# A nanobody against a GrpB family protein

The target, a GrpB family protein from Alkalicoccobacillus porphyridii: MRRWSRVSEYVDKSQWPVWAEEPIIIEEPTPMWQVMGEEEKKKLFTLLGAFAVKEIEHIGSTSIPNLPAKPIIDMMAKIKDFGQLKEIIQVLEEFDWHYVPQDLDQREWRRYFVKVHNDKRVAHLHLVKEGTQRWDEHLKFRDTLRENKNVVQEYASLKKRLAIKFTDDREAYTEAKSQFIQSIIKQ

The starting nanobody (VHH): QVQLVESGGGLVQAGGSLRLSCAASRRLDSFNAMAWFRQAPGKEREFVAKINIASDRTTYGDSVKGRFTISRDKGKNTVYLQMDSLKPEDTAVYYCAARPWPSNSLDPSAFDYWGQGTQVTVSS

Predicted structure:
């Protein structure tokens, strides 16, 4: 499956906290999301530099100007392997980044953290193993949309139409979005 | 469907020590954190100690810091509370709690699973 889906689509939702199960609220775009992504990137470089992390990117819908989205700052950082994971977890916990147990995330190519502020999820960190297609795919999608306002409008319109069409079918909604995302990545 | 079972409570003289155990029905690494709370008669449930499972980082309530130690056994689904230098004020029912997802809160409402509790009585 080649979905860009969040963790909740691959994990038993009965183990998720209440805020993880709330309806997705799409907000109008604000330039502040890109500002927040840059600030988070700088902080993460400071925290992860000791682990030879040299590439950190703001990804996902909040990294794309003028695209409606959930107000979640998605970050990804490239790492060679997960041998220092425990030390990374300890460092990140001091700055409100909390490790999601592997039994919940179930993705071998990443380790997943959520940043929680006032019991609200405000950011995600994808610690991505070097050599995976996922890194390049995320960047290609982001960079293509950043350069193409018409594609951004097409995706925004698609999300609106799909939310109406598949109001009670999150799986069909996600699958239809995945088809659009793949069409961009293959260009 | 997580079960938590406390044991090790009892009567002890002031200045003494006691070790509580909490056995979980699930592997500990499926939780973000496990914690001990206590409730004295007529009082609200009070945070005692927490261990973040993935990191082994610990947090203590001010009234027990330096006297109590939370730990876990890597080979068992068990969390412990070592209680040293016990005082009559430590008399309470002690509860084990667990949460699968991260939270910054130490409030009881931030924990999803609870044991039945074990009585600790500290005599003067």
């Amino acid at each position: 499956m080649r979905r860009w889906s969040r963790v909740s689509e691959y994990v038993d939702k009965s183990q998720w906290p209440v805020w993880a199960e709330e309806p997705i609220i799409i907000e109008e775009p604000t330039p502040m999301w890109q500002v927040m992504g840059e600030e988070e990137k700088k902080k993460l470089f400071t925290l992860l530099g000791a682990f030879a992390v040299k590439e950190i990117e703001h990804i996902g819908s909040t990294s794309i100007p003028n695209l409606p989205a959930k107000p979640i700052i998605d970050m990804m950082a490239k790492i060679k392997d997960f041998g220092q994971l425990k030390e990374i977890i300890q460092v990140l916990e001091e700055f409100d980044w909390h490790y999601v147990p592997q039994d919940l995330d179930q993705r071998e190519w990443r380790r997943y953290f959520v940043k929680v502020h006032n019991d609200k999820r405000v950011a995600h960190l994808h610690l991505v193993k070097e050599g995976t297609q996922r890194w390049d795919e995320h960047l290609k999608f982001r960079d293509t949309l950043r350069e193409n306002k018409n594609v951004v409008q097409e995706y925004a319109s698609l999300k609106k139409r799909l939310a109406i069409k598949f109001t009670d079918d999150r799986e069909a909604y996600t699958e239809a979005k995945s088809q659009f995302i793949q069409s961009i990545i293959k260009q | 469907q997580v079960q938590l079972v406390e044991s090790g409570g009892g009567l002890v003289q002031a200045g003494g020590s006691l070790r509580l155990s909490c056995a979980a029905s699930r592997r500990l690494d499926s939780f973000n954190a496990m914690a001990w709370f206590r409730q004295a008669p007529g009082k609200e449930r009070e945070f005692v100690a927490k261990i973040n499972i993935a990191s082994d980082r610990t947090t203590y309530g001010d009234s027990v810091k330096g006297r109590f130690t939370i730990s876990r056994d890597k080979g068992k689904n068990t969390v412990y509370l070592q209680m040293d230098s016990l005082k009559p004020e430590d008399t309470a029912v002690y509860y084990c709690a667990a949460r699968p997802w991260p939270s910054n809160s130490l409030d009881p409402s931030a924990f999803d699973y609870w044991g039945q509790g074990t009585q600790v009585t500290v005599s003067s």

Numbering runs sequentially along each chain, without an antibody scheme. The binder's CDR2 meets a target helix bearing K86, I89, Q90, E93 and E94. CDR3 lies across the target's W16, P17, W19, H98, V100, L104, V114 and V116, near a loop containing D119. CDR1 sits beside the target's P101 and D103.

All structures and binding changes here come from a model's assessment of each interface, not from measurement. Each variant is compared with the parent sequence, the best design up to that point.

## CDR2 and the stem of CDR3

The variant combining D56Y and P100D is predicted to be deleterious. In the parent, binder D56 forms a salt bridge with target K86, while binder P100 grazes the target's Q15, P101 and L104. Tyrosine gives up the charge pairing, and aspartate puts a charge beside largely nonpolar groups. Either could matter, but the model cannot place this variant reliably.

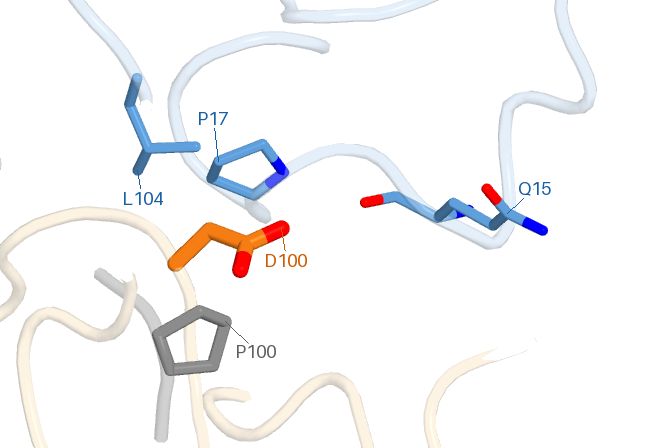
Binder substitution P100D near target Q15, P17 and L104, with the old side chain in gray, the new one in orange and target residues in blue. Throughout, dashed lines are the polar contacts of just the one model drawn; the text follows the consensus of the predictions, so the two can differ.

R57S alone also ranks lower. Binder R57 forms salt bridges with target E93 and E94 and a hydrogen bond to the backbone of Q90. Serine is short and neutral, and the variant has no dependable binding pose, which suggests that this acidic patch needs a long, positive partner.

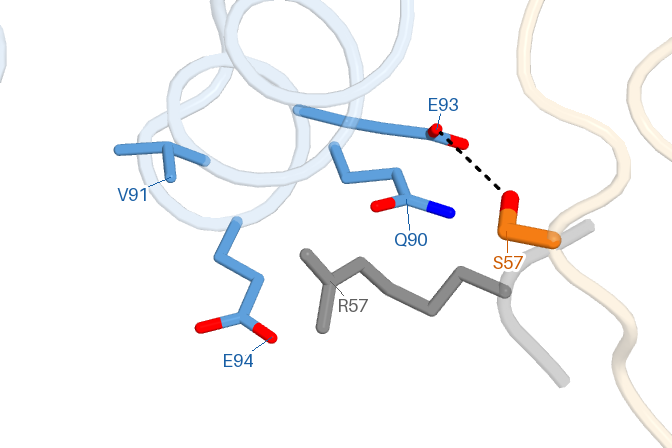
Binder substitution R57S beside target Q90, E93 and E94.

## CDR3 and the neighboring CDR1

With N104D and Y113F, predicted affinity increases, and this variant becomes the parent sequence. Binder N104 hydrogen-bonds to target H98 and the backbone of V116. Aspartate instead rests against V116 and H117 and bonds to the backbone of N118, despite the like charge of target D119 nearby. Binder F113 touches target Q15, where tyrosine has no steady contact. Elsewhere, binder P100 settles against target L104, and binder R57 loses its salt bridge to E93. The gain cannot be assigned to either substitution alone.

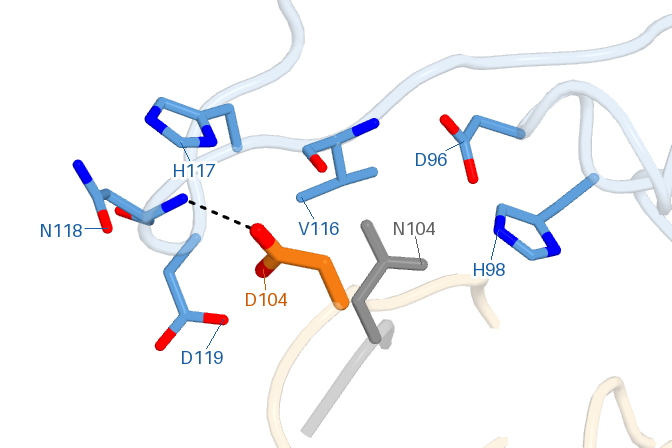
Binder substitution N104D among target H98, V116, H117, N118 and D119.

S30L, in CDR1, comes out behind in the prediction. Binder S30 sits against target D103, whereas leucine only brushes the target's P101, D103 and L104. Binder P100 also loses its packing against L104, although R57 regains polar contacts. A small hydroxyl side chain probably suits the neighboring carboxylate better than a bulky hydrocarbon does.

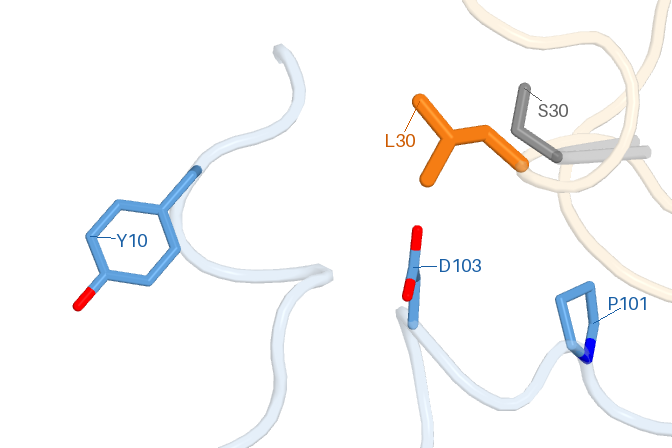
Binder substitution S30L near target Y10, P101 and D103.

S103R is predicted to be beneficial and is carried forward. Serine hydrogen-bonds to target D119, while arginine reaches target W19 and lies against it. Arginine's long chain and flat, charged tip suit an aromatic surface, which may explain the gain. The binder's S30 also acquires a hydrogen bond to target D103, and its R57 packs against E94.

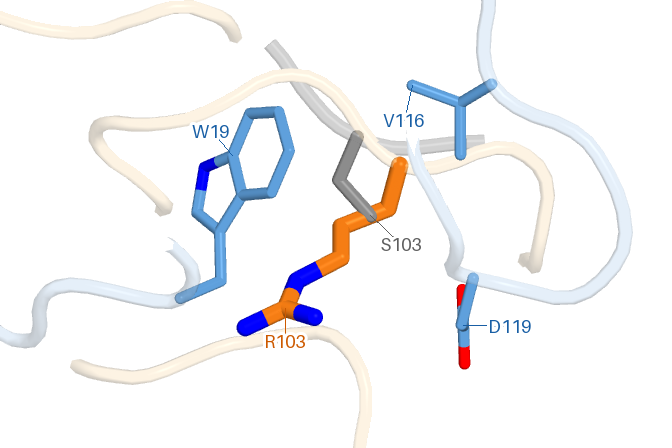
Binder substitution S103R with target W19, V116 and D119.

Predicted affinity decreases sharply with R103N and F113M. In this parent, binder R103 lies against target W19, and binder F113 against target W16 and P17. Asparagine lacks arginine's reach and charge, and methionine lacks a flat ring. Both contacts could suffer, but no trustworthy pose emerges to show which matters more.

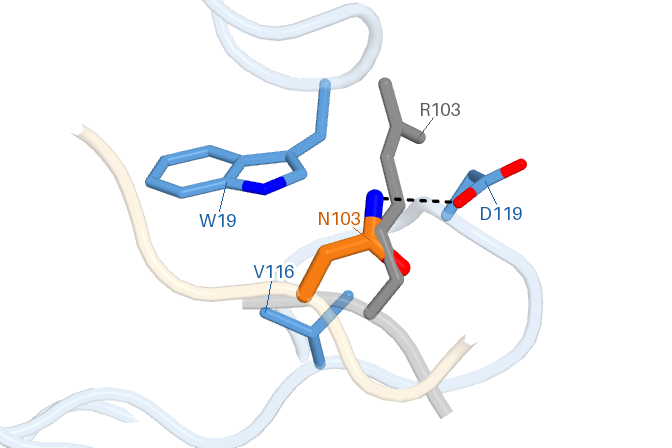
Binder substitution R103N with target W19, V116 and D119.

## Along the helix and across the target's strands

A54M with S55R ranks far lower. Binder A54 fits against target I89 and Y99, and binder S55 hydrogen-bonds to target E93 and, through a backbone contact, to Q90. The variant's placement is uncertain. Arginine might seem a good match for E93, but these small residues lie close to the helix, so crowding is a plausible cause.

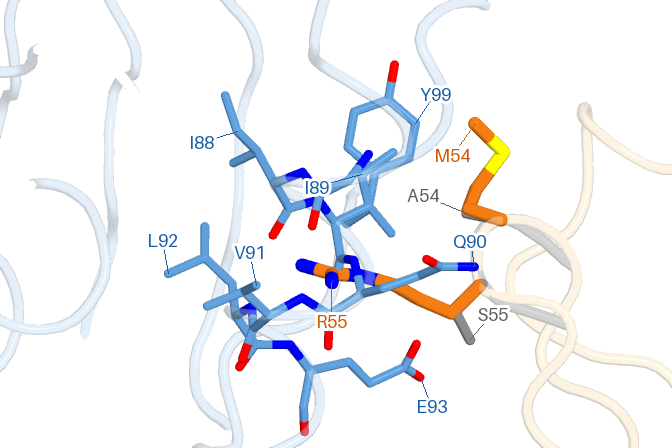
The variant with S55R and A54M, laid onto the earlier design's pose near target I89, Q90, E93 and Y99.

D29F with S55F likewise comes out far behind in the prediction, again without a reliable pose. Replacing binder D29 removes a like charge near target D103, which ought to help. Phenylalanine at 55, however, adds bulk and cannot reproduce serine's hydrogen bond to target E93. Enlarging S55 is the common thread with the previous variant, though neither isolates it.

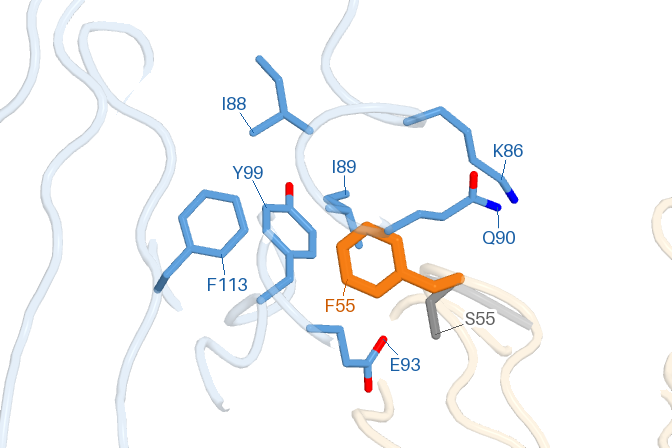
The variant with S55F, laid onto the earlier design's pose near target K86, I89, Q90 and E93.

The pair D56E and P100G ranks higher and becomes the parent sequence. Binder E56 keeps the salt bridge to target K86 with a longer side chain. Binder P100 packs against target W16 and L104, whereas glycine barely reaches the target's P101 and L104. The pose shifts, and binder S30 loses its hydrogen bond to target D103. These contacts do not explain the gain, though extra reach at 56 or a more flexible CDR3 might.

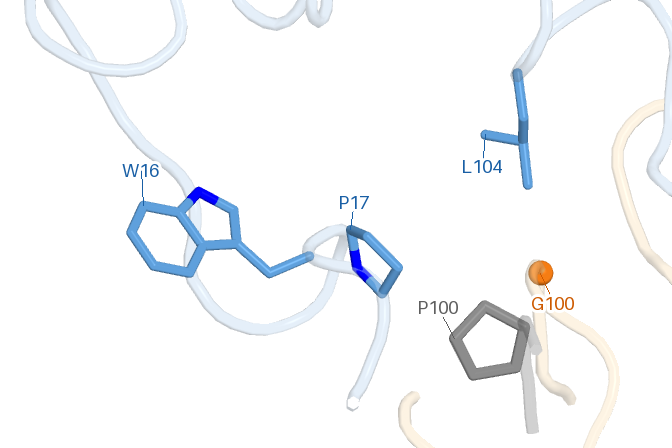
Binder substitution P100G near target W16, P17 and L104.

Together, P102V and R103K are predicted to be deleterious. Binder P102 nestles against the target's H98, V100 and V114, and valine keeps H98 but trades the others for V116. Binder R103, which in this parent touches target V18 and forms a salt bridge with D119, becomes a lysine that only skims D119. The pose moves, and binder D104 leaves V116 and H117 while gaining a backbone hydrogen bond to D119. Keeping the charge at 103 does not preserve the arrangement, at least without the proline.

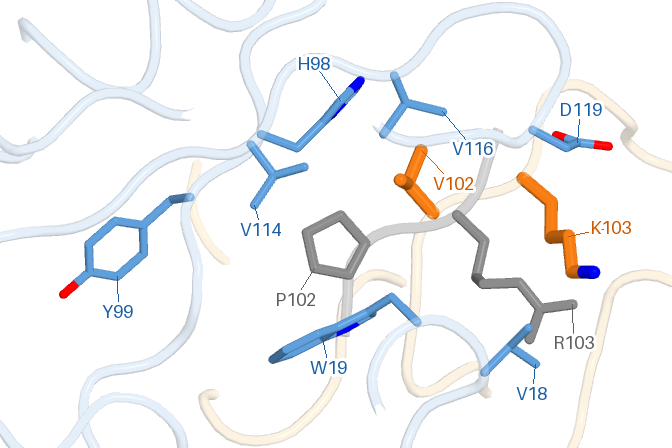
Binder substitutions P102V and R103K near target V18, H98, V114, V116 and D119.

Combining R57S with D104N lowers predicted affinity. Binder S57 hydrogen-bonds to target E93, but the salt bridges to E93 and E94 are gone. Binder N104 returns to target H98 and V116, giving up aspartate's contacts with H117 and the backbone of N118 and D119. The binder also loses A54's contact with I89 and R103's salt bridge to D119. Since R57S ranks lower by itself, this says little about position 104.

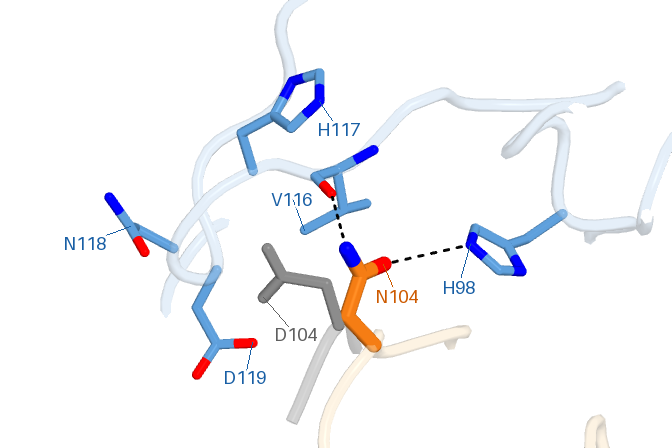
Binder substitution D104N among target H98, V116, H117, N118 and D119.

## Around the target's P101 and I89

F31I with A54Y is predicted to be strongly deleterious. Binder residue 31 makes only glancing contact with target P101 either way. Binder Y54 keeps alanine's contacts with target I89 and Y99 and adds P101. However, binder N52 loses its hydrogen bond and packing with E93, binder S55 loses its backbone bond to Q90, and binder K74 approaches the like charge of target K86. The larger ring may be displacing CDR2 from its polar partners.

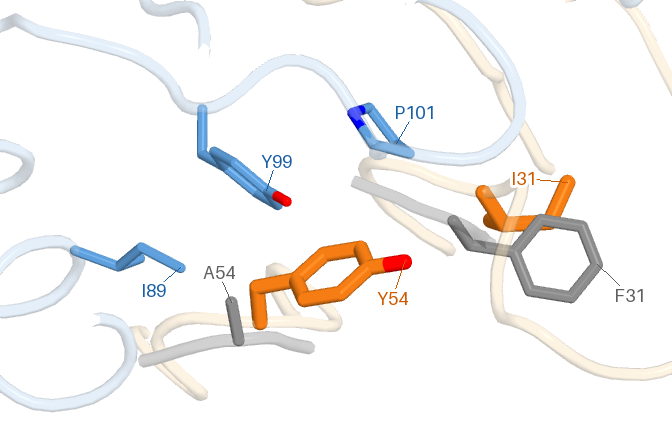
Binder substitutions A54Y and F31I beside target I89, Y99 and P101.

D29S with A54W comes out behind in the prediction. Binder residue 29 just grazes target P101 before and after, and tryptophan touches the same target residues as alanine, I89 and Y99. Binder S30, R103 and D104 even gain contacts. The contacts leave the drop unexplained, although every variant that enlarges A54 ranks lower.

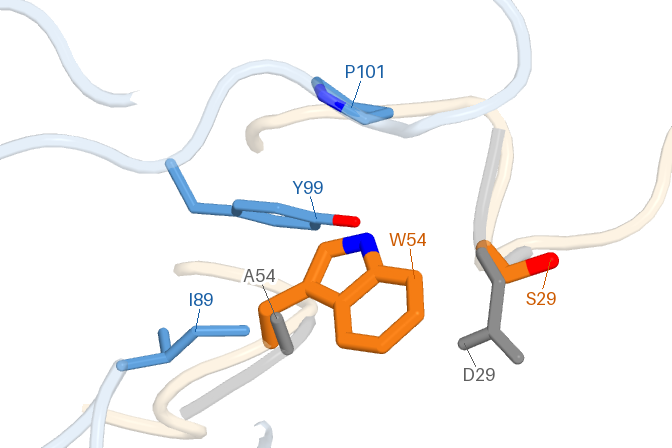
Binder substitutions A54W and D29S beside target I89, Y99 and P101.

Predicted affinity also decreases with F31E alone. Both side chains scarcely touch target P101, and new hydrogen bonds from the binder to target D103 and D119 do not compensate. Direct contacts offer no explanation. The phenylalanine may support the binder's own loop shape, which would also fit the variant containing F31I.

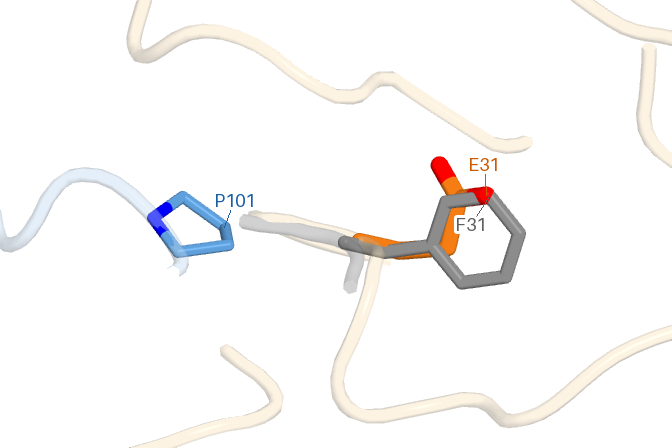
Binder substitution F31E next to target P101.

## The acidic patch and the base of CDR3

R57D with F113G ranks far lower. At binder position 57, salt bridges to target E93 and E94 give way to a like charge facing E93. Binder F113 touches target S14 in this parent, while glycine makes no lasting contact. The pose shifts, and despite gains near target D103 and D119, binder N52 loses its packing against E93 and S55 its hydrogen bond to it. Repulsion is a likely contributor, though the missing ring may share responsibility.

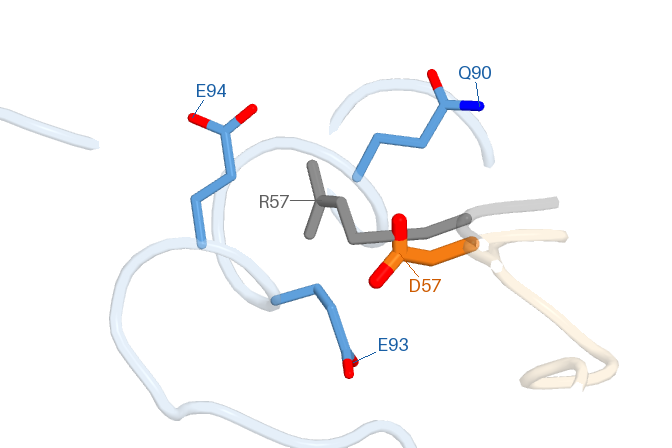
Binder substitution R57D facing target Q90, E93 and E94.

## What the target wants from a binder

The best design carries D56E, P100G, S103R, N104D and Y113F. It ranks far above the start, and its predicted interface is confident.

Its sequence: QVQLVESGGGLVQAGGSLRLSCAASRRLDSFNAMAWFRQAPGKEREFVAKINIASERTTYGDSVKGRFTISRDKGKNTVYLQMDSLKPEDTAVYYCAARGWPRDSLDPSAFDFWGQGTQVTVSS

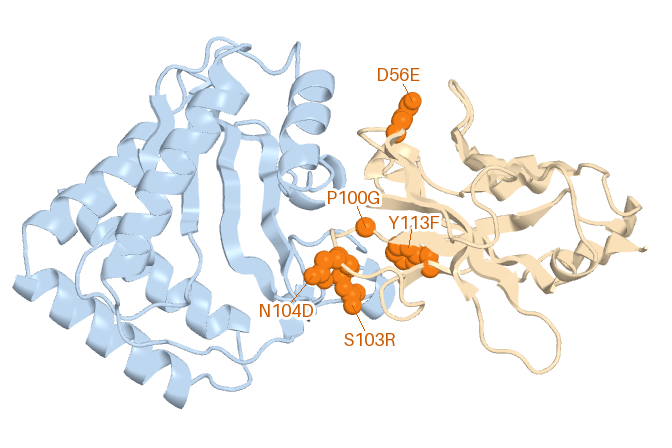
The final complex, with the target in pale blue, the binder in pale orange and side chains that differ from the start as orange spheres.

In CDR2, the predictions favor complementary charges: arginine at 57 for target E93 and E94, and an acid at 56 for target K86. Binder N52 and S55 supply hydrogen bonds to E93, and a small A54 fits against target I89 and Y99.

In CDR3, binder W101, which is never varied, covers the target's P17, W19, V100 and L104, with binder P102 against H98, V100 and V114. The predictions favor arginine at 103, within reach of the target's V18, W19 and D119. Glycine at 100, aspartate at 104 against the target's V116 to D119 segment, and phenylalanine at 113 belong to favored pairs, so their separate contributions remain uncertain.

In CDR1, the predictions favor keeping S30 small and polar and F31 aromatic. They argue against removing or reversing the charge at 57 and, on evidence from paired substitutions, against bulk at 54 or 55, even when it adds contact with the target.